Mutating a minibinder against ribosomal protein uL29

The target is the large ribosomal subunit protein uL29 from Actinomycetota.

Target sequence: MATKVTTTASDLDTASIVERLAEEKDRLFKLRLQNATGTLENTAGLRSARKEIARYETELRAREIEAAEALAQEQEEKA

Starting binder: MSSEEKEKKKKELIKEILEILENADRDFAERVKEIVEENPNISADDLALLVYKVYEQLSPEDKKKLIKLLKELEALE

Here is the predicted structure of the unmutated complex.
């Protein structure tokens, strides 16, 4: 079995996360279509795609929260 | 690359990004333009966080171009 190289979402710039998220959503869509038409031979990809999507979406949300918290801290320092 | 050349390239990259957004959602592109004008030191990462919401609406060609432009902008930082 080939070793799978996995990159942690937190190590990626935001543009790369956005690109990978879209790729995984497209992959999930294609897998769902194959599953619905009975042509999907291996369903493990469905879970894998959903897991990766969740990882990328969680990282994007965390970065949005961090940006909002930085703004709040800046406002406090001005006081 | 000189500081002056970096600023010119940054403005060119942002202009191209706005053109892509304008083709997808004109009202959103205008809001982004206002934010960039008010925040000229906006980072590539913050801009990416702002614009990714329209990414799914883009043509495949425009998706690739947007990602390339954001990465080029980050490289200037």
């Amino acid at each position: 079995m080939a070793t799978k190289v996995t990159t942690t979402a937190s190590d990626l710039d935001t543009a790369s996360i956005v690109e990978r998220l879209a790729e995984e959503k497209d992959r999930l869509f294609k897998l769902r279509l194959q599953n619905a038409t009975g042509t999907l031979e291996n369903t493990a990809g469905l879970r894998s795609a959903r897991k990766e999507i969740a990882r990328y979406e969680t990282e994007l949300r965390a970065r949005e929260i961090e940006a909002a918290e930085a703004l709040a801290q800046e406002q406090e320092e001005k006081a | 690359m000189s500081s002056e050349e970096k600023e010119k390239k940054k403005k060119e990259l942002i202009k191209e990004i706005l053109e892509i957004l304008e083709n997808a959602d004109r009202d959103f592109a205008e809001r982004v333009k206002e934010i960039v004008e008010e925040n000229p030191n906006i980072s590539a990462d913050d801009l990416a966080l702002l614009v990714y919401k329209v990414y799914e609406q883009l043509s495949p060609e425009d998706k690739k171009k947007l990602i390339k432009l954001l990465k080029e902008l980050e490289a200037l930082e």

All structures and binding effects described here are computed predictions rather than measurements.

1. E74K reverses a charge on helix 4 of the starting binder, which has no reliable pose and so no contacts to assign to Glu74. The mutation is predicted to be helpful, and this variant becomes the incumbent. Lys74 only grazes the target's Asp13, so the gain may owe more to removing an acid near that carboxylate than to any direct bond.

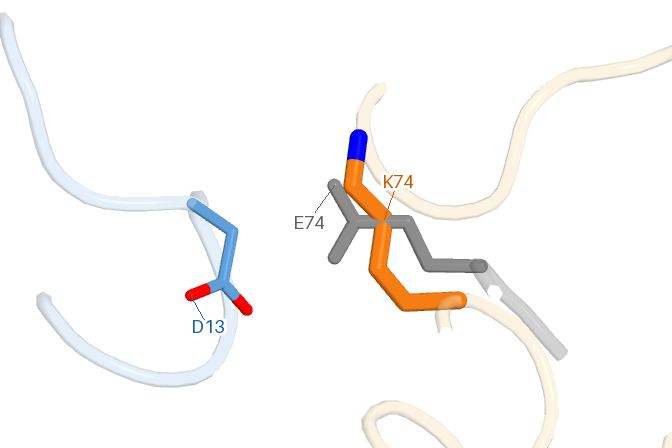
E74K beside target Asp13, with the old side chain gray, the new one orange and the target blue. Dashes in these pictures mark polar contacts in a single prediction; some don't hold up in repeat predictions, and the text doesn't count them.

2. L70I alters a helix 4 leucine that rests against the target's Ala15. It is predicted to be very harmful, and the binder no longer docks convincingly. Isoleucine is equally greasy, but branching next to the backbone probably suits this helical contact less well.

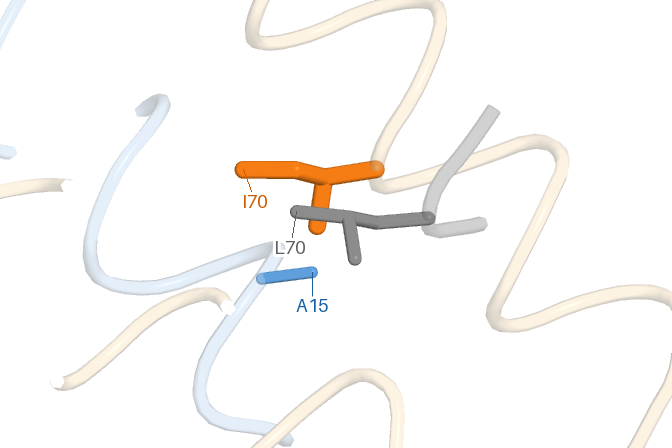
L70I with target Ala15.

3. L49W+I67M changes two hydrophobic contacts: Leu49, on helix 3, lies against the target's Thr14 and Arg63, and Ile67, on helix 4, against its Val18 and Glu19. Together they are predicted to be severely harmful, leaving no dependable pose. Crowding by the tryptophan is plausible, though either mutation could be responsible.

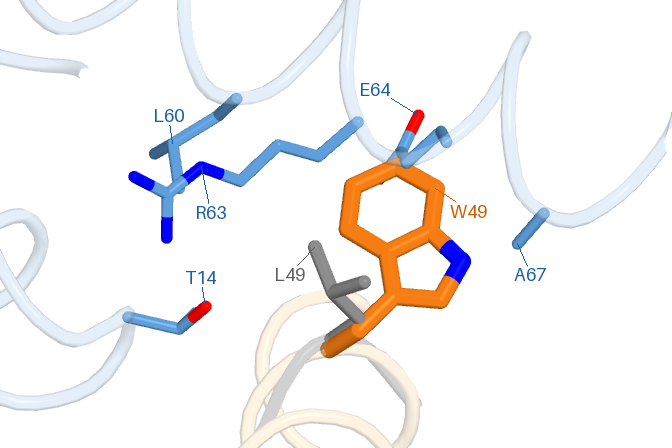
L49W laid onto the earlier pose, with target Thr14, Leu60, Arg63, Glu64 and Ala67.

4. I67N puts a polar amide where isoleucine meets the target's Val18 and Glu19. The predicted effect is very harmful, with no settled pose. Asparagine presumably makes a poor cover for the valine's nonpolar surface.

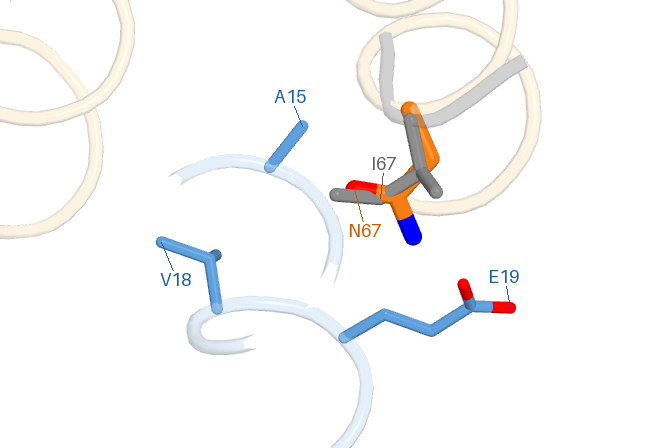
I67N with target Ala15, Val18 and Glu19.

5. Y52H shrinks a helix 3 ring that contacts the target's Val18, Leu60 and Glu64 and hydrogen-bonds to that glutamate. This is predicted to be harmless but no improvement, so the incumbent stays. His52 keeps only Val18, and the binder's Asp45 stops packing against target Asp13. Perhaps covering Val18 is the ring's main job.

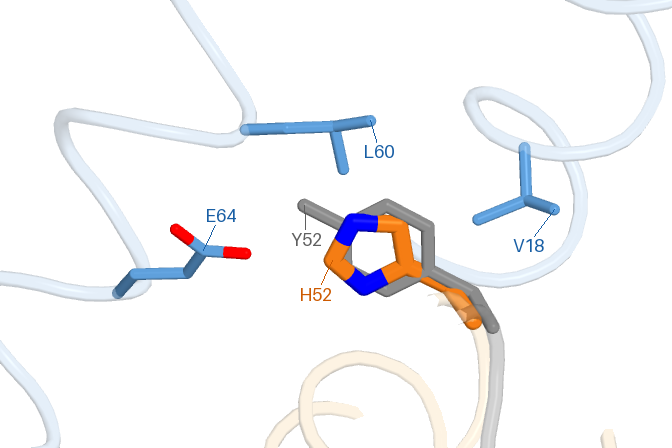
Y52H with target Val18, Leu60 and Glu64.

6. E56W+K71H removes two salt bridges, from binder Glu56 to target Lys25 and from binder Lys71 to target Glu19. The pair is predicted to be harmless, without displacing the incumbent. Trp56 lies across the target's Leu21, Ala22 and Lys25, while His71 hydrogen-bonds to its Ser16. These new contacts may repay the lost ion pairs.

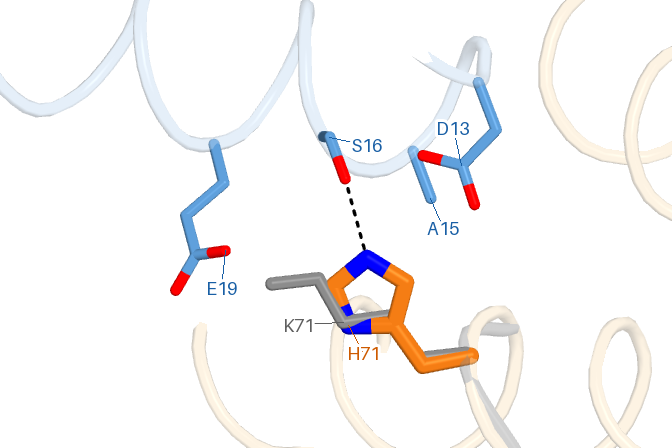
K71H with target Asp13, Ala15, Ser16 and Glu19.

7. A48Y+E56Q enlarges a helix 3 alanine that sits against the target's Thr14 and neutralizes the partner of its Lys25. The combination is predicted to be highly harmful, and the pose becomes uncertain. Since variant 6 tolerates losing Glu56, suspicion falls on the bulky tyrosine.

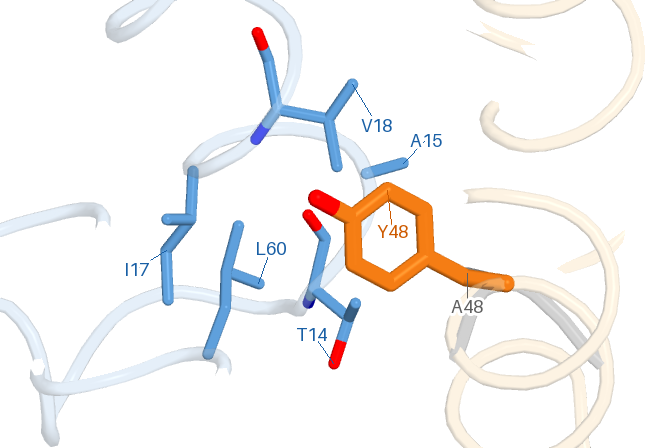
A48Y laid onto the earlier pose, with target Thr14, Ala15, Ile17, Val18 and Leu60.

8. A48L, on its own, replaces the methyl group touching target Thr14 with a longer aliphatic chain. It is predicted to be harmful, and no clear docking remains. The helix probably approaches the target too closely here to accommodate leucine.

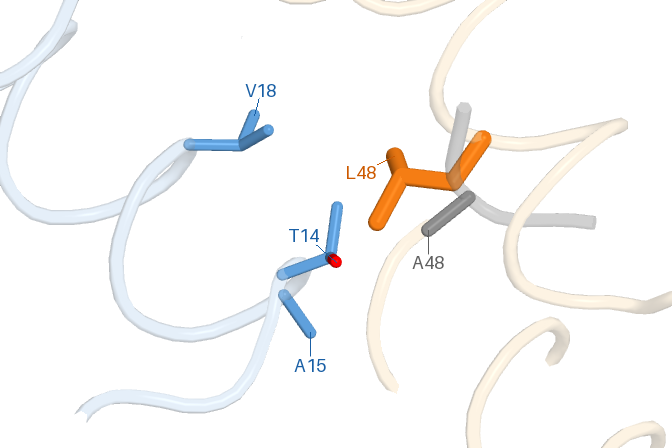
A48L with target Thr14, Ala15 and Val18.

9. D45V removes a helix 3 aspartate that packs against the target's Asp13 and Thr14, despite sharing Asp13's charge, and hydrogen-bonds to both the side chain and backbone of Thr14. The change is predicted to be very harmful, with no trustworthy pose. Valine cannot make those bonds, which apparently outweigh any relief from repulsion.

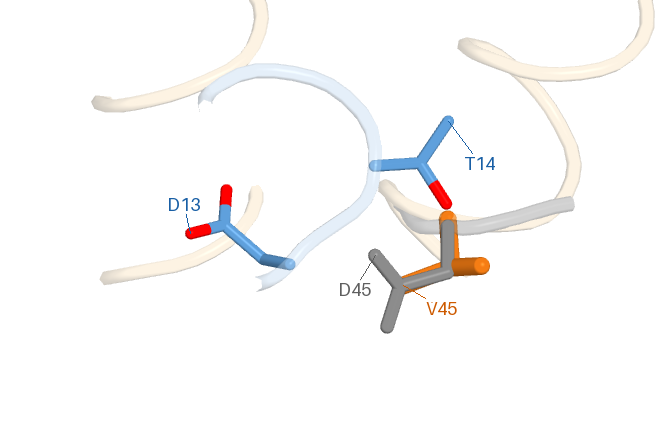
D45V laid onto the earlier pose, with target Asp13 and Thr14.

10. A48Y+K71D combines a large ring at the contact with target Thr14 and a charge reversal at the salt bridge to target Glu19. The prediction is strongly harmful, and the binder finds no definite placement. Crowding at position 48 and repulsion between Asp71 and Glu19 are both plausible, but cannot be separated.

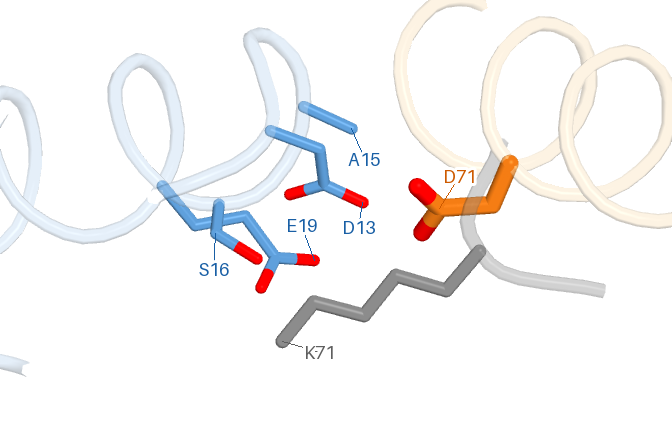
K71D with target Asp13, Ala15, Ser16 and Glu19.

11. A48V+K53E modestly enlarges the alanine facing target Thr14 and reverses the helix 3 lysine paired with target Glu64. This variant is predicted to be harmful and lacks a reliable pose. Valine may already be too large, or Glu53 may be repelled by the lysine's former partner.

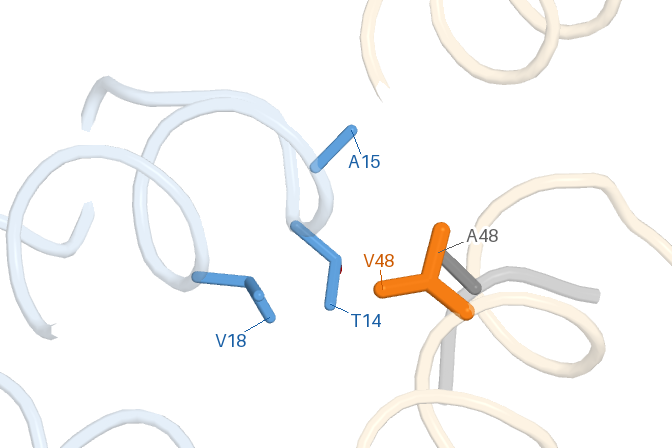
A48V with target Thr14, Ala15 and Val18.

12. D45T offers a hydroxyl in place of the carboxylate bonded to target Thr14. The mutation is predicted to be very harmful, again leaving the docking unresolved. Polarity alone seems insufficient, perhaps because threonine, branched like valine, lacks aspartate's reach and charge.

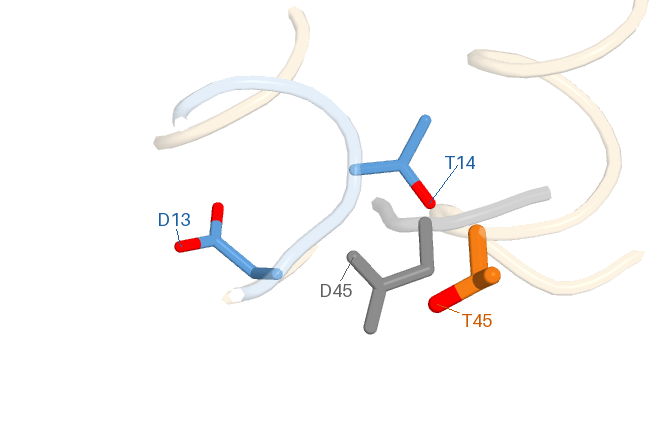
D45T with target Asp13 and Thr14.

13. D45N+A48K changes two binder residues that meet target Thr14, turning the hydrogen-bonding acid into an amide and the alanine into a long cation. Their joint effect is predicted to be severely harmful, with no credible pose. Asparagine preserves aspartate's shape, but the lysine could explain the loss by itself, so the need for charge at position 45 remains unsettled.

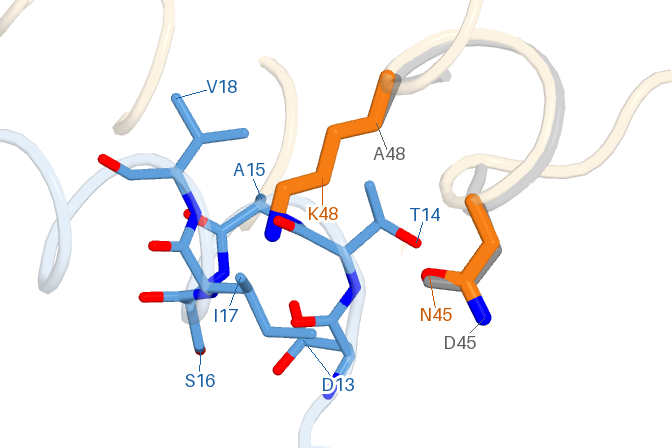
D45N+A48K laid onto the earlier pose, with target Asp13, Thr14, Ala15, Ser16, Ile17 and Val18.

14. N39H+D46V changes a loop asparagine and a helix 3 aspartate, neither of which has a persistent target contact. The pair is predicted to be helpful and joins E74K in the new incumbent. His39 packs against the target's Leu71 and Glu74, hydrogen-bonding to the latter, and Val46 meets its Ala67 and Leu71. Binder Leu49 also gains target Glu64, while binder Asp45 moves clear of target Asp13 and its like charge. Extending the interface along the target's C-terminal helix probably explains the gain, though neither mutation can be credited alone.

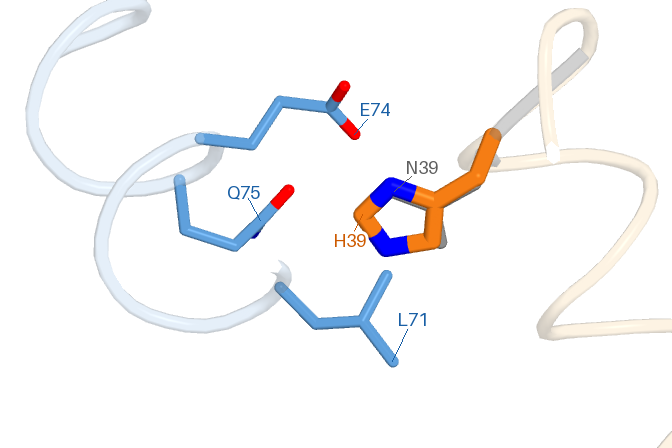
N39H with target Leu71, Glu74 and Gln75, the old binder laid onto the new pose.

15. L50F enlarges a helix 3 leucine that has no sustained contact with the target. It is predicted to be very helpful and is carried into the incumbent. Phe50 makes no lasting contact either, but binder His39 gains a hydrogen bond to target Gln75 and binder Ala48 reaches target Ala15, while binder Ile67 loses target Val18. The effect looks indirect, perhaps a repacking of the binder's helices.

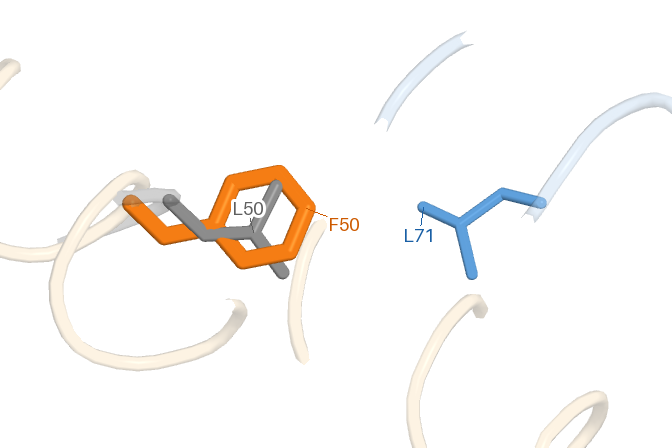
L50F with target Leu71.

16. V54I adds one methylene to another helix 3 residue without a regular target partner. The result is predicted to be very harmful, so Val54 stays. Ile54 likewise makes no stable contact, yet the three contact changes of variant 15 are all reversed. The added bulk may undo the arrangement that Phe50 favors.

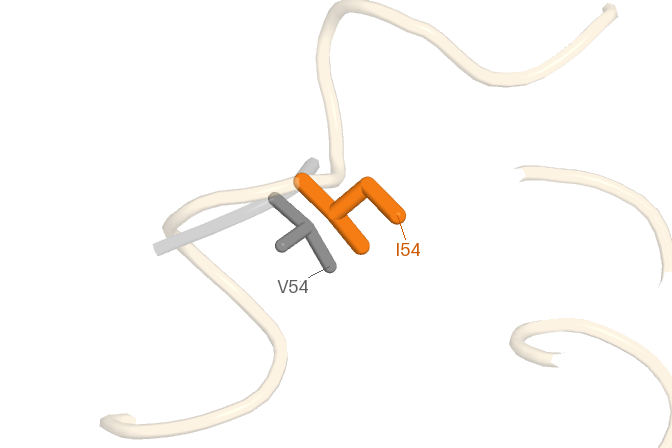
V54I, with no target residue close enough to be drawn.

17. E38M replaces a helix 2 glutamate that has a backbone hydrogen bond with target Lys78. It is predicted to be harmless, with no real gain, and the incumbent stands. Met38 keeps the bond, as one would expect of a main-chain interaction.

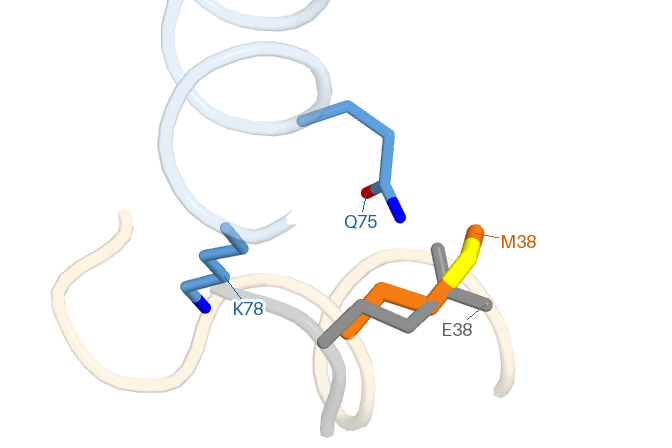
E38M with target Gln75 and Lys78.

The best design is variant 15, carrying N39H+D46V+L50F+E74K. It has a confidently modelled interface and is predicted to bind far better than the starting design.

Final binder: MSSEEKEKKKKELIKEILEILENADRDFAERVKEIVEEHPNISADVLALFVYKVYEQLSPEDKKKLIKLLKELKALE

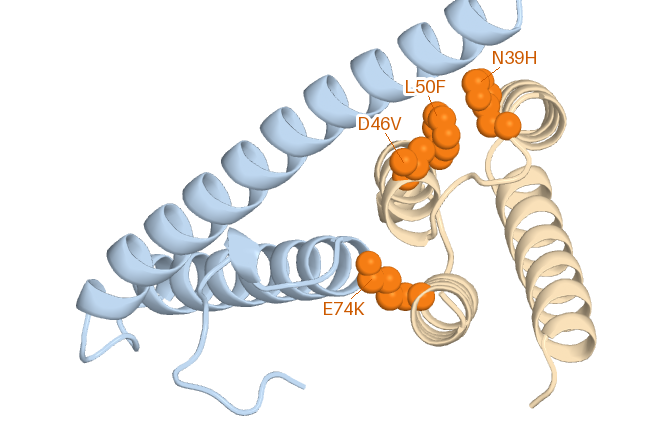
The final complex, with the target pale blue, the binder pale orange and the mutated side chains as orange spheres.

The predictions favor a close fit around the target's Thr14 and Ala15: aspartate at binder position 45 for hydrogen bonding, a small alanine at 48 and leucine at 70. Nonpolar packing surrounds this site, with binder Leu49 against target Thr14, Arg63 and Glu64, and binder Ile67 against target Ala15 and Glu19. The binder's Tyr52 and Tyr55 cover target Val18, although histidine is tolerated at 52.

Binder Lys53 and Lys71 complement the target's Glu64 and Glu19, and lysine is preferred to glutamate at binder position 74. Along the target's C-terminal helix, the binder's His39 and Val46 together supply hydrogen bonds and nonpolar contact. Behind the interface, the predictions favor Phe50 with Val54, while positions 38 and 56 appear more forgiving.

In the binder, they argue against enlarging Ala48, putting valine or threonine at 45, asparagine at 67, or isoleucine at 54 or 70. Tryptophan at 49 and acids at 53 or 71 are also suspect, though each appears only alongside another mutation.